# A nanobody on an Hsp90-activator family protein: reading an interface edit by edit

Target sequence: MSTADIGTLQRTATGFEGRLTRRLDHGADAVWRMLTDPQAMAQWLAPGNIELCTGGAVRIDFVDSGIVIDSRVTAFEAQRVLAYSWSSGNEPERPMRWELAPAGEGTALTLTLQIPAGEDAAKACAGFEGHLDMLAAALEGVPIKFPFERFLQARSAYNAQLAG

Starting nanobody sequence: QVKLQESGGGLVQPGGSLRLSCASSVPLSVIDIMGWYRQAPGKQRELVAGIAIDGTTNYADSVKGRFTISRDDAKNTVFLQMNSLTTEDTAVYYCNAERIRARLSQDYWGQGTQVTVSS

## The site

The target is an Activator of Hsp90 ATPase 1 family protein from Pseudomonadota, and the sequence shown may be one domain of it. The binder is a nanobody. Residues are numbered sequentially along each chain, not by an antibody scheme. The structures and the binding outcomes described here are all computed, not measured.

The target offers a greasy surface with charges at its edges. Phe146, Phe148, Phe151 and Leu152 form one oily patch, Phe62 and Ile67 another, and Trp86 and Ala124 a third. Lys123, Arg155 and Arg94 supply positive charge. In the starting model, the binder's CDR1 and CDR2 loops rest mostly on Phe148 and its neighbors, while CDR3 reaches across the remaining surface. Within CDR3, Glu98 forms salt bridges with the target's Lys123 and Arg155.

Each candidate below is compared with the best design so far.

## Methionine in place of Asp54, threonine in place of Glu98

For methionine at 54 and threonine at 98, the model expects binding to fall sharply, so the starting design stays. Asp54, in CDR2, lies against the target's Phe148; Glu98, in CDR3, pairs with Lys123 and Arg155. Neither new side chain can be placed reliably. Threonine has no charge to offer the two basic residues, a likely part of the loss, but the replacements are not separated.

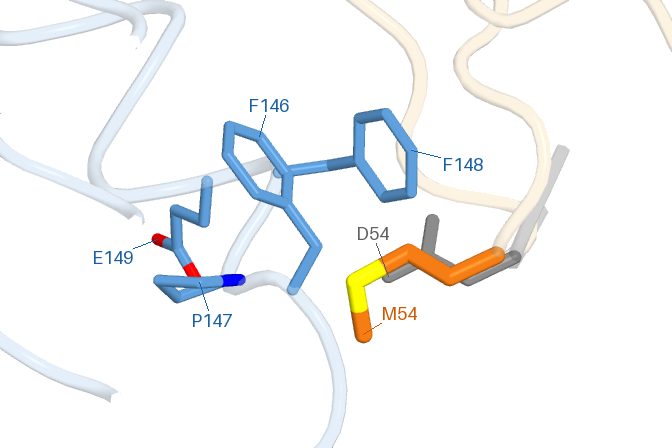
Methionine in place of Asp54, laid onto the earlier design's pose, with the target's Phe146, Pro147, Phe148 and Glu149; the old side chain is gray, the new one orange and the target blue. Dashes in these pictures mark polar contacts in a single prediction; the text counts only contacts that most of the models share.

## Alanine in place of Ser105

Should alanine replace Ser105, recognition of the target is predicted to continue unaltered, and the replacement is not carried forward. Ser105 sits late in CDR3 and only grazes the target's Asp120. Alanine has no lasting contact at all. With so little there to lose, a neutral result seems reasonable.

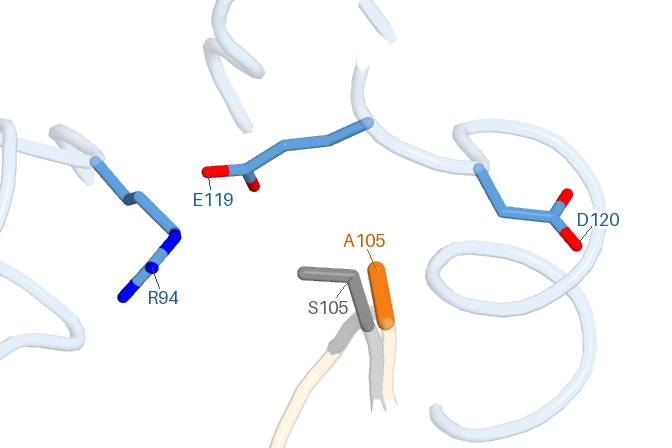
Alanine in place of Ser105, with the target's Arg94, Glu119 and Asp120.

## Leucine in place of Ala102, methionine in place of Arg103

With leucine at 102 and methionine at 103, predicted binding is about the same as for the best design so far, which is kept. In CDR3, Leu102 holds the same target neighbors as Ala102, Phe62 and Ile67. Arg103 touches Ile67 and forms a salt bridge with Glu91, but also sits near the like-charged Arg94. Met103 gives up the salt bridge and lies against Trp86, Arg94, Ile115 and Ala124. The new greasy contact may roughly repay the lost charge pairing.

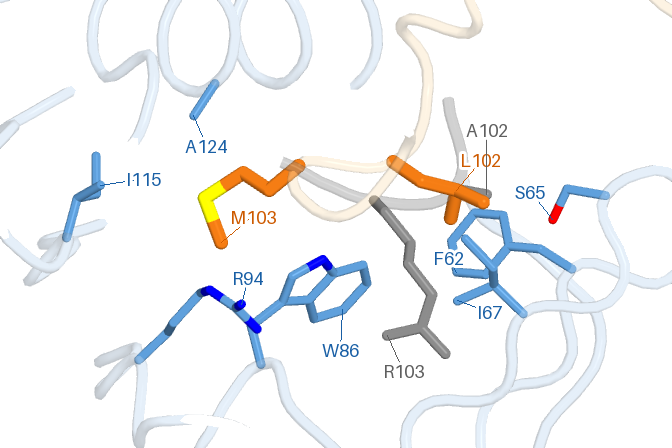
Methionine in place of Arg103 and leucine in place of Ala102, with the target's Phe62, Ser65, Ile67, Trp86, Arg94, Ile115 and Ala124.

## Methionine in place of Asp32, aspartate in place of Glu98

Carrying methionine at 32 and aspartate at 98, the binder is predicted to attach to the target far less firmly, and the candidate is dropped. In CDR1, Met32 still meets Phe148, as Asp32 does. Asp98 even keeps the salt bridges to Lys123 and Arg155. Yet the whole pose shifts: the binder's Arg99 loses its hold on Ser65, and Ile100 trades Lys123 for Ser65. Aspartate is shorter than glutamate, so keeping those charge pairs may force the loop to move, though Met32 could share the blame.

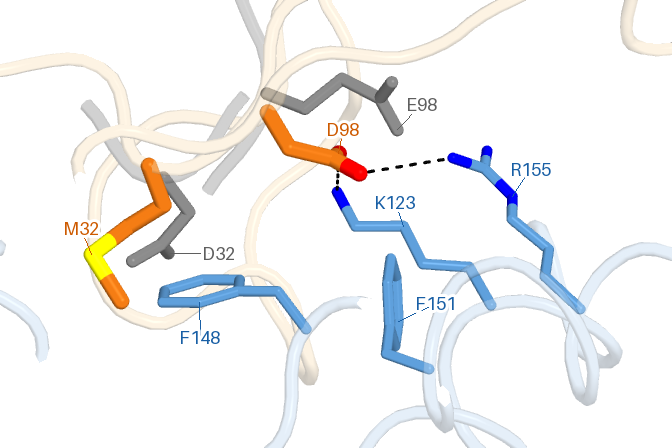
Aspartate in place of Glu98 and methionine in place of Asp32, with the target's Lys123, Phe148, Phe151 and Arg155.

## Threonine in place of Ile33, arginine in place of Ser105

So here's the deal with the Thr33 and Arg105 variant: it is predicted to bind the target far worse, and the best design so far is unchanged. Ile33, in CDR1, nestles against the target's Phe151 and Leu152, while Ser105 makes only a glancing contact with Asp120. The model finds no dependable position for either newcomer. Threonine is more polar than isoleucine, a plausible handicap on an oily patch, but the pair cannot be untangled.

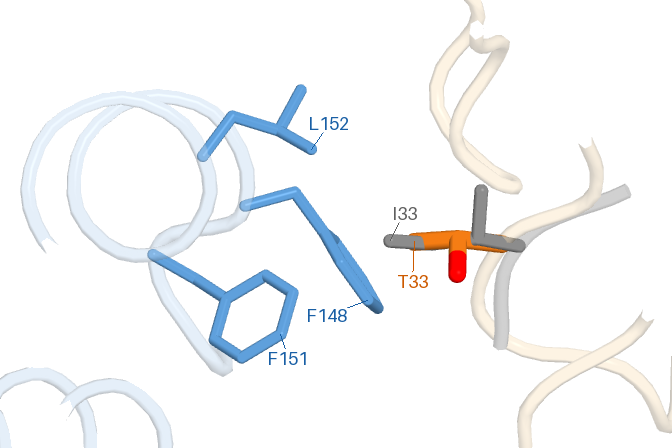
Threonine in place of Ile33, with the target's Phe148, Phe151 and Leu152.

## Leucine in place of Gln106

The modeled complex suggests that leucine in place of Gln106, versus the best design so far, does not change binding to the target; the replacement is left out. Gln106, near the end of CDR3, brushes Ile67 and Lys123. Leu106 loses even that, while the binder's Arg103 picks up contact with Phe128. The site appears to ask little of this position.

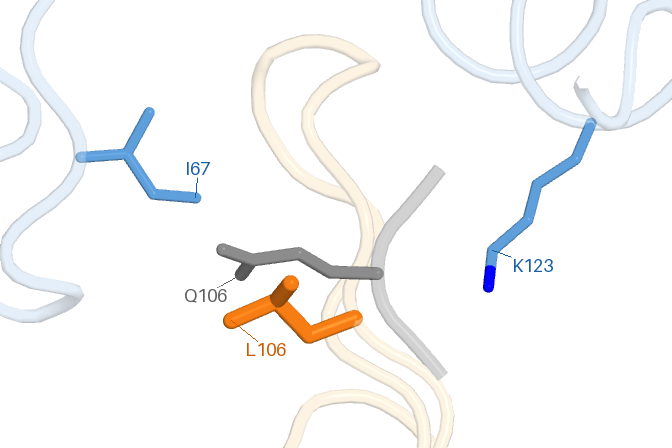
Leucine in place of Gln106, with the target's Ile67 and Lys123.

## Leucine in place of Ile53, threonine in place of Asp54

For leucine at 53 and threonine at 54, the model expects binding to fall by a wide margin, and neither is kept. Both original CDR2 residues rest on the target's Phe148, and neither replacement settles into a trustworthy position. Leucine is as greasy as isoleucine, so the loss of Asp54 may matter more, but this pair alone cannot show that.

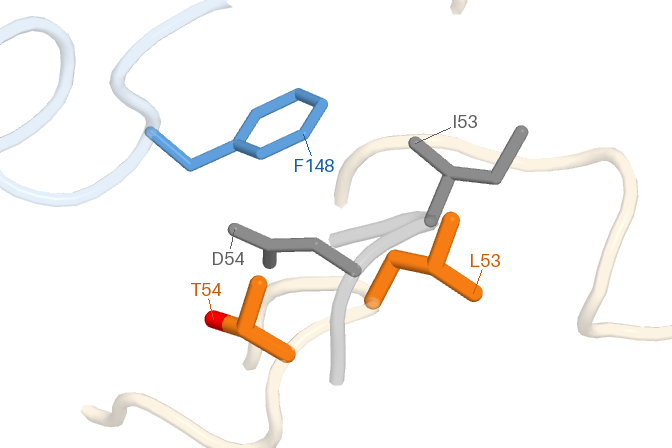
Threonine in place of Asp54 and leucine in place of Ile53, with the target's Phe148.

## Phenylalanine in place of Ile53, glutamine in place of Leu104

Should phenylalanine replace Ile53 and glutamine replace Leu104, recognition of the target is predicted to deteriorate, so the best design so far stands. Phe53 keeps the contact with Phe148. In CDR3, Leu104 lies against Trp86, Arg94 and Ala124; Gln104 loses Trp86. A polar side chain is probably a poor match for that greasy spot, although Phe53 may contribute too.

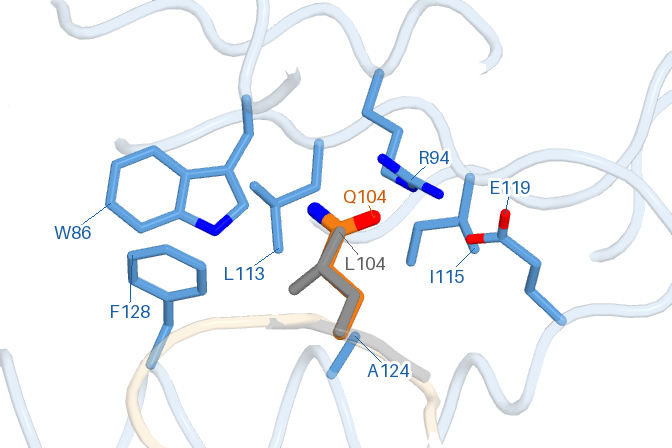
Glutamine in place of Leu104, with the target's Trp86, Arg94, Leu113, Ile115, Glu119, Ala124 and Phe128.

## Isoleucine in place of Val30

With isoleucine in place of Val30, predicted binding is about the same as for the best design so far, and the change is not adopted. Neither side chain, in CDR1, has a lasting contact with the target. A slightly larger greasy group seems to have nothing to press on here.

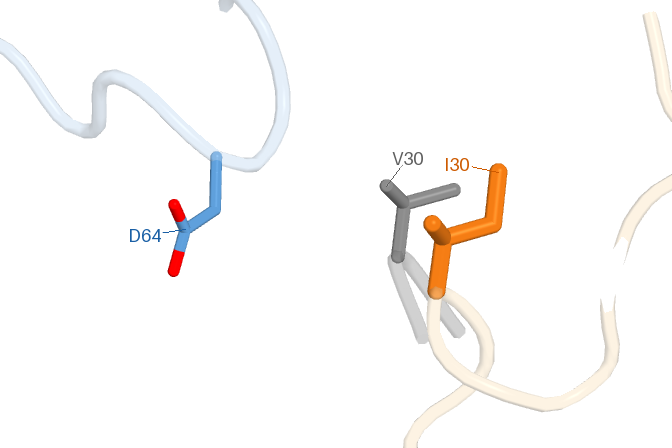
Isoleucine in place of Val30, with the target's Asp64.

## Phenylalanine in place of Asp32, tryptophan in place of Glu98

Carrying phenylalanine at 32 and tryptophan at 98, the binder is predicted to attach to the target much less firmly, and the candidate is set aside. Asp32 touches Phe148, and Glu98 pairs with Lys123 and Arg155. Both aromatic replacements lack a clear modeled position. Tryptophan cannot form the salt bridges, which probably hurts, but the effect of Phe32 is not isolated.

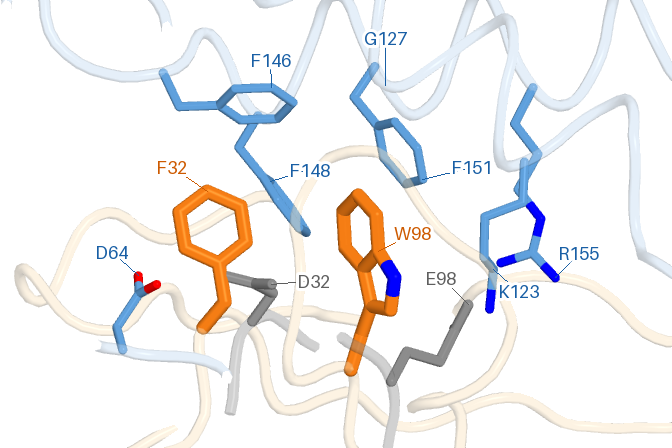
Tryptophan in place of Glu98 and phenylalanine in place of Asp32, with the target's Asp64, Lys123, Gly127, Phe146, Phe148, Phe151 and Arg155.

## Valine in place of Ile100, phenylalanine in place of Leu104

So here's the deal with the Val100 and Phe104 variant: it is predicted to bind the target better, and it becomes the best design so far. Both positions are in CDR3. The smaller Val100 keeps Lys123, Phe146 and Phe151 but loses Phe148. Phe104 keeps Trp86 and Ala124, gives up Arg94 and gains Phe128. An aromatic ring may suit this greasy, partly aromatic spot, though the credit belongs to the pair.

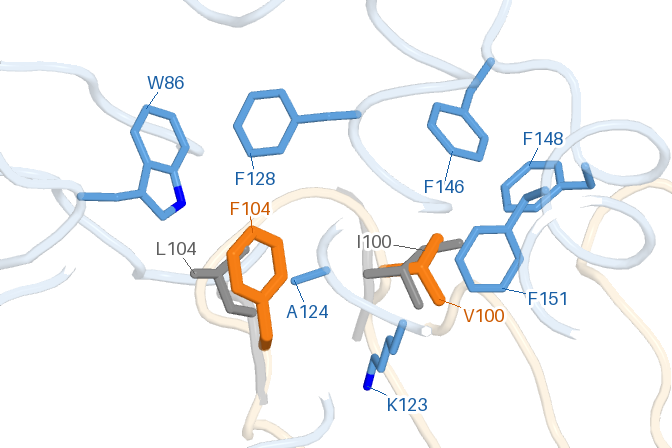
Valine in place of Ile100 and phenylalanine in place of Leu104, with the target's Trp86, Lys123, Ala124, Phe128, Phe146, Phe148 and Phe151.

## Valine in place of Ile33, tryptophan in place of Phe104

The modeled complex suggests that valine at 33 with tryptophan at 104, versus the best design so far, does not change binding to the target, so Ile33 and Phe104 remain. Val33 only skims Phe148 and Phe151, which Ile33 contacts properly. Trp104 keeps Phe104's neighbors and adds Arg94, Ile115 and Lys123, with hydrogen bonds to Glu119 and, through its backbone, Lys123. The larger ring's gains may be offset by the smaller side chain's losses.

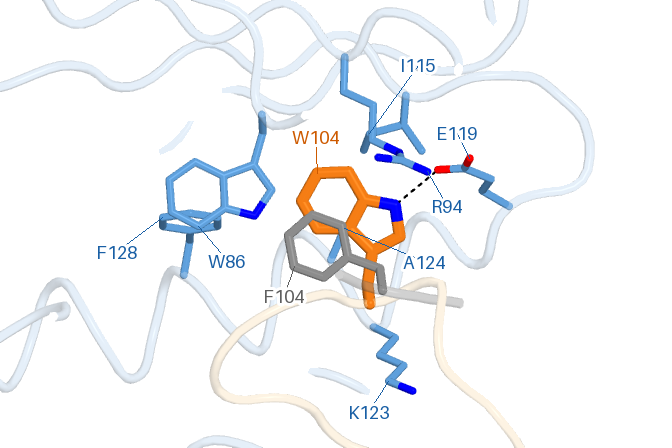
Tryptophan in place of Phe104, with the target's Trp86, Arg94, Ile115, Glu119, Lys123, Ala124 and Phe128.

## Asparagine in place of Arg99

For asparagine in place of Arg99, the model expects binding to rise, and Asn99 is carried forward. In CDR3, Arg99 rests on Ser65 and hydrogen-bonds to Lys123 through its backbone. Asn99 keeps the backbone bond but loses Ser65. The contacts alone do not explain the gain; removing a positive charge from a site that includes Lys123 may help. As the only replacement, it earns the credit.

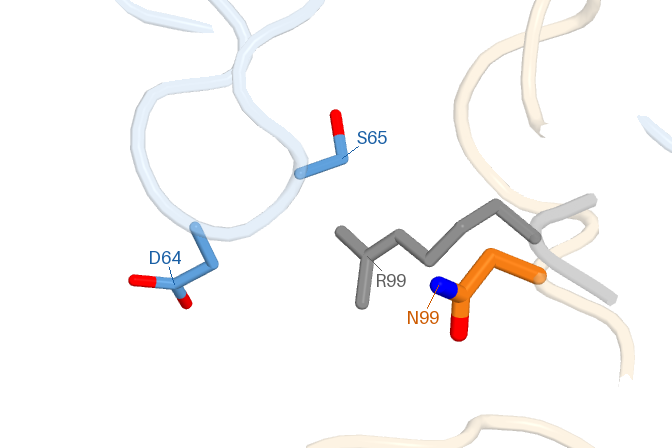
Asparagine in place of Arg99, with the target's Asp64 and Ser65.

## Phenylalanine in place of Ile53, glycine in place of Ser105

Should phenylalanine replace Ile53 and glycine replace Ser105, recognition of the target is predicted to deteriorate, and the best design so far is retained. Phe53 again keeps Phe148. Gly105 lightly touches Lys123, where Ser105 has no lasting contact in this model. Nothing in these contacts accounts for the loss, and the two replacements are not separated.

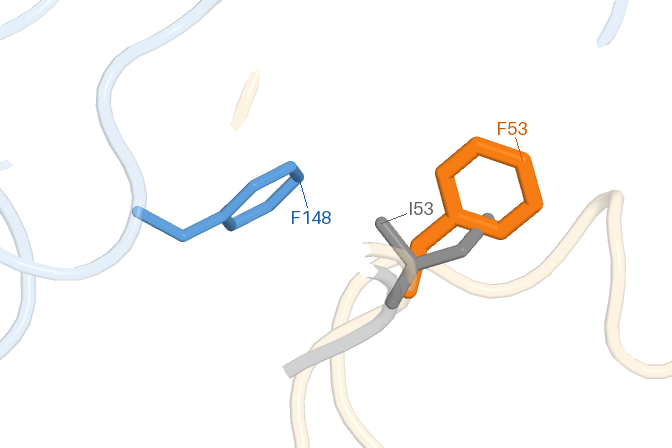
Phenylalanine in place of Ile53, with the target's Phe148.

## Glutamate in place of Asn58, methionine in place of Arg103

With glutamate at 58 and methionine at 103, predicted binding is stronger than for the best design so far, and both replacements are carried forward. In CDR2, Glu58 keeps Asn58's contact with Leu152 and adds a salt bridge to Arg155. In CDR3, Arg103 hydrogen-bonds to the backbone of Trp86 but sits near the like-charged Arg94; Met103 instead lies against Trp86, Ala124, Gly127, Phe128 and His131. Opposite charge at 58 and a greasy side chain at 103 both plausibly help, in unknown shares.

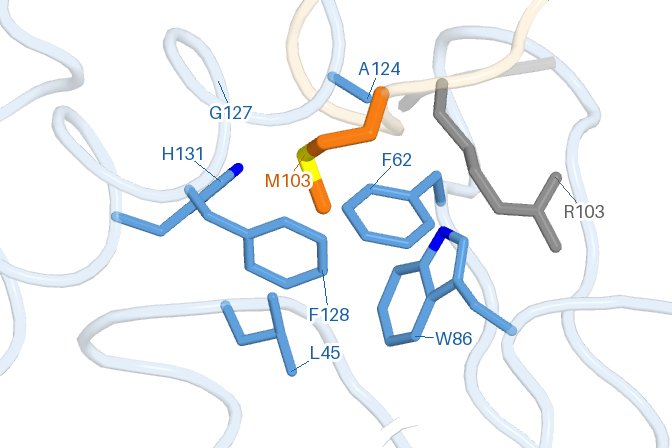
Methionine in place of Arg103, with the target's Leu45, Phe62, Trp86, Ala124, Gly127, Phe128 and His131.

## Tyrosine in place of Arg101, threonine in place of Ser105

Carrying tyrosine at 101 and threonine at 105, the binder is predicted to attach to the target far less firmly, and the candidate is rejected. Arg101, in CDR3, contacts Phe146 and Phe148 and hydrogen-bonds to His131 through its backbone. Tyr101 turns up against Phe62, Ser65 and Ile67 instead. Thr105 touches Lys123 but lacks Ser105's backbone bond to it. Nearby, Asn99 and Ala102 also lose backbone bonds, to Lys123 and Trp86. The bulkier pair may disturb the loop, but which member does so is unclear.

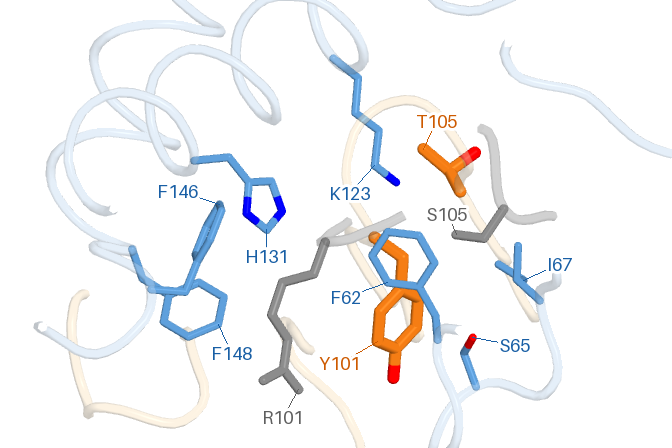
Tyrosine in place of Arg101 and threonine in place of Ser105, with the target's Phe62, Ser65, Ile67, Lys123, His131, Phe146 and Phe148.

## Threonine in place of Ile53

So here's the deal with the Thr53 variant: it is predicted to bind the target about the same, and Ile53 is kept. Thr53 only skims Phe148, and the binder's Arg101 loses contact with that residue as well. The contact made by Ile53 may therefore carry little of the predicted binding.

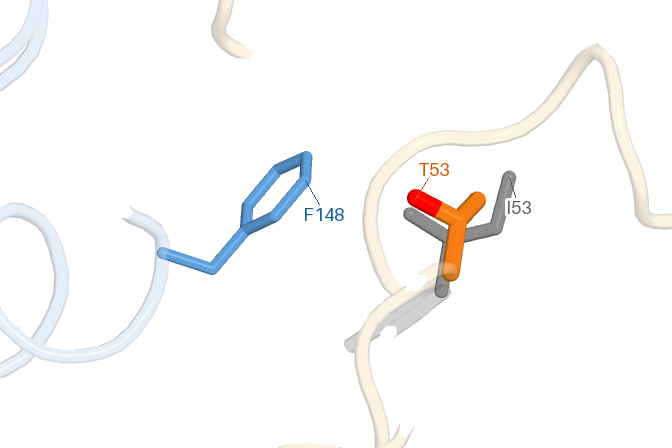
Threonine in place of Ile53, with the target's Phe148.

## The best design overall

The best design overall is the one carrying Glu58, Asn99, Val100, Met103 and Phe104. It is predicted to bind far better than the starting nanobody.

Final nanobody sequence: QVKLQESGGGLVQPGGSLRLSCASSVPLSVIDIMGWYRQAPGKQRELVAGIAIDGTTEYADSVKGRFTISRDDAKNTVFLQMNSLTTEDTAVYYCNAENVRAMFSQDYWGQGTQVTVSS

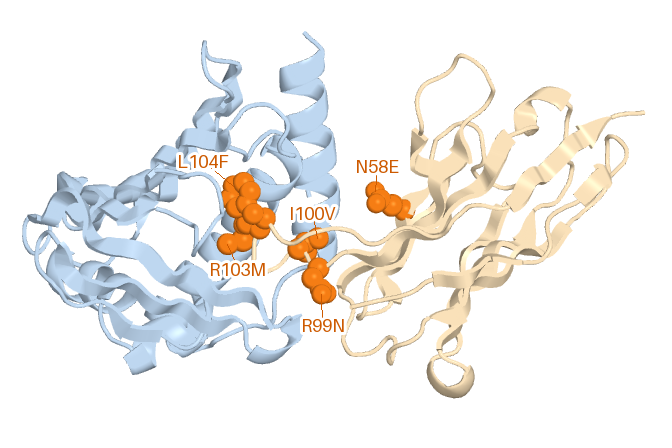
The whole final complex, target pale blue and binder pale orange, with the side chains that differ from the start as orange spheres.

## What this target wants from a binder

The predictions favor acids facing Lys123 and Arg155. Glu98 is the clearest anchor: threonine, tryptophan and even aspartate there all accompany large losses, so length may matter as well as charge. Each came with a second replacement, however. Glu58 adds another pairing with Arg155, in a gain shared with Met103.

Near Trp86, Ala124 and Phe128, the predictions favor greasy side chains. Phenylalanine at 104 arrives with a gain and tryptophan holds level, while polar glutamine accompanies a loss; all three were tried in pairs. Methionine at 103 appears in one neutral pair and one improved pair.

Around Phe148 and Phe151, valine at 100 arrives in the improved pair with Phe104, and valine at 33 is tolerated alongside Trp104. It seems prudent to keep Asp32, Asp54 and Arg101, since every candidate changing them is predicted to be much weaker, always with a partner replacement. Position 53 accepts threonine, but phenylalanine appears only in weaker pairs.

At 99, asparagine is favored over arginine on its own evidence. At 105, serine or alanine is the safe choice: alanine is neutral alone, while arginine, threonine and glycine appear only in losing pairs. Positions 30 and 106 tolerate the greasy replacements tried, but seem to offer little to gain.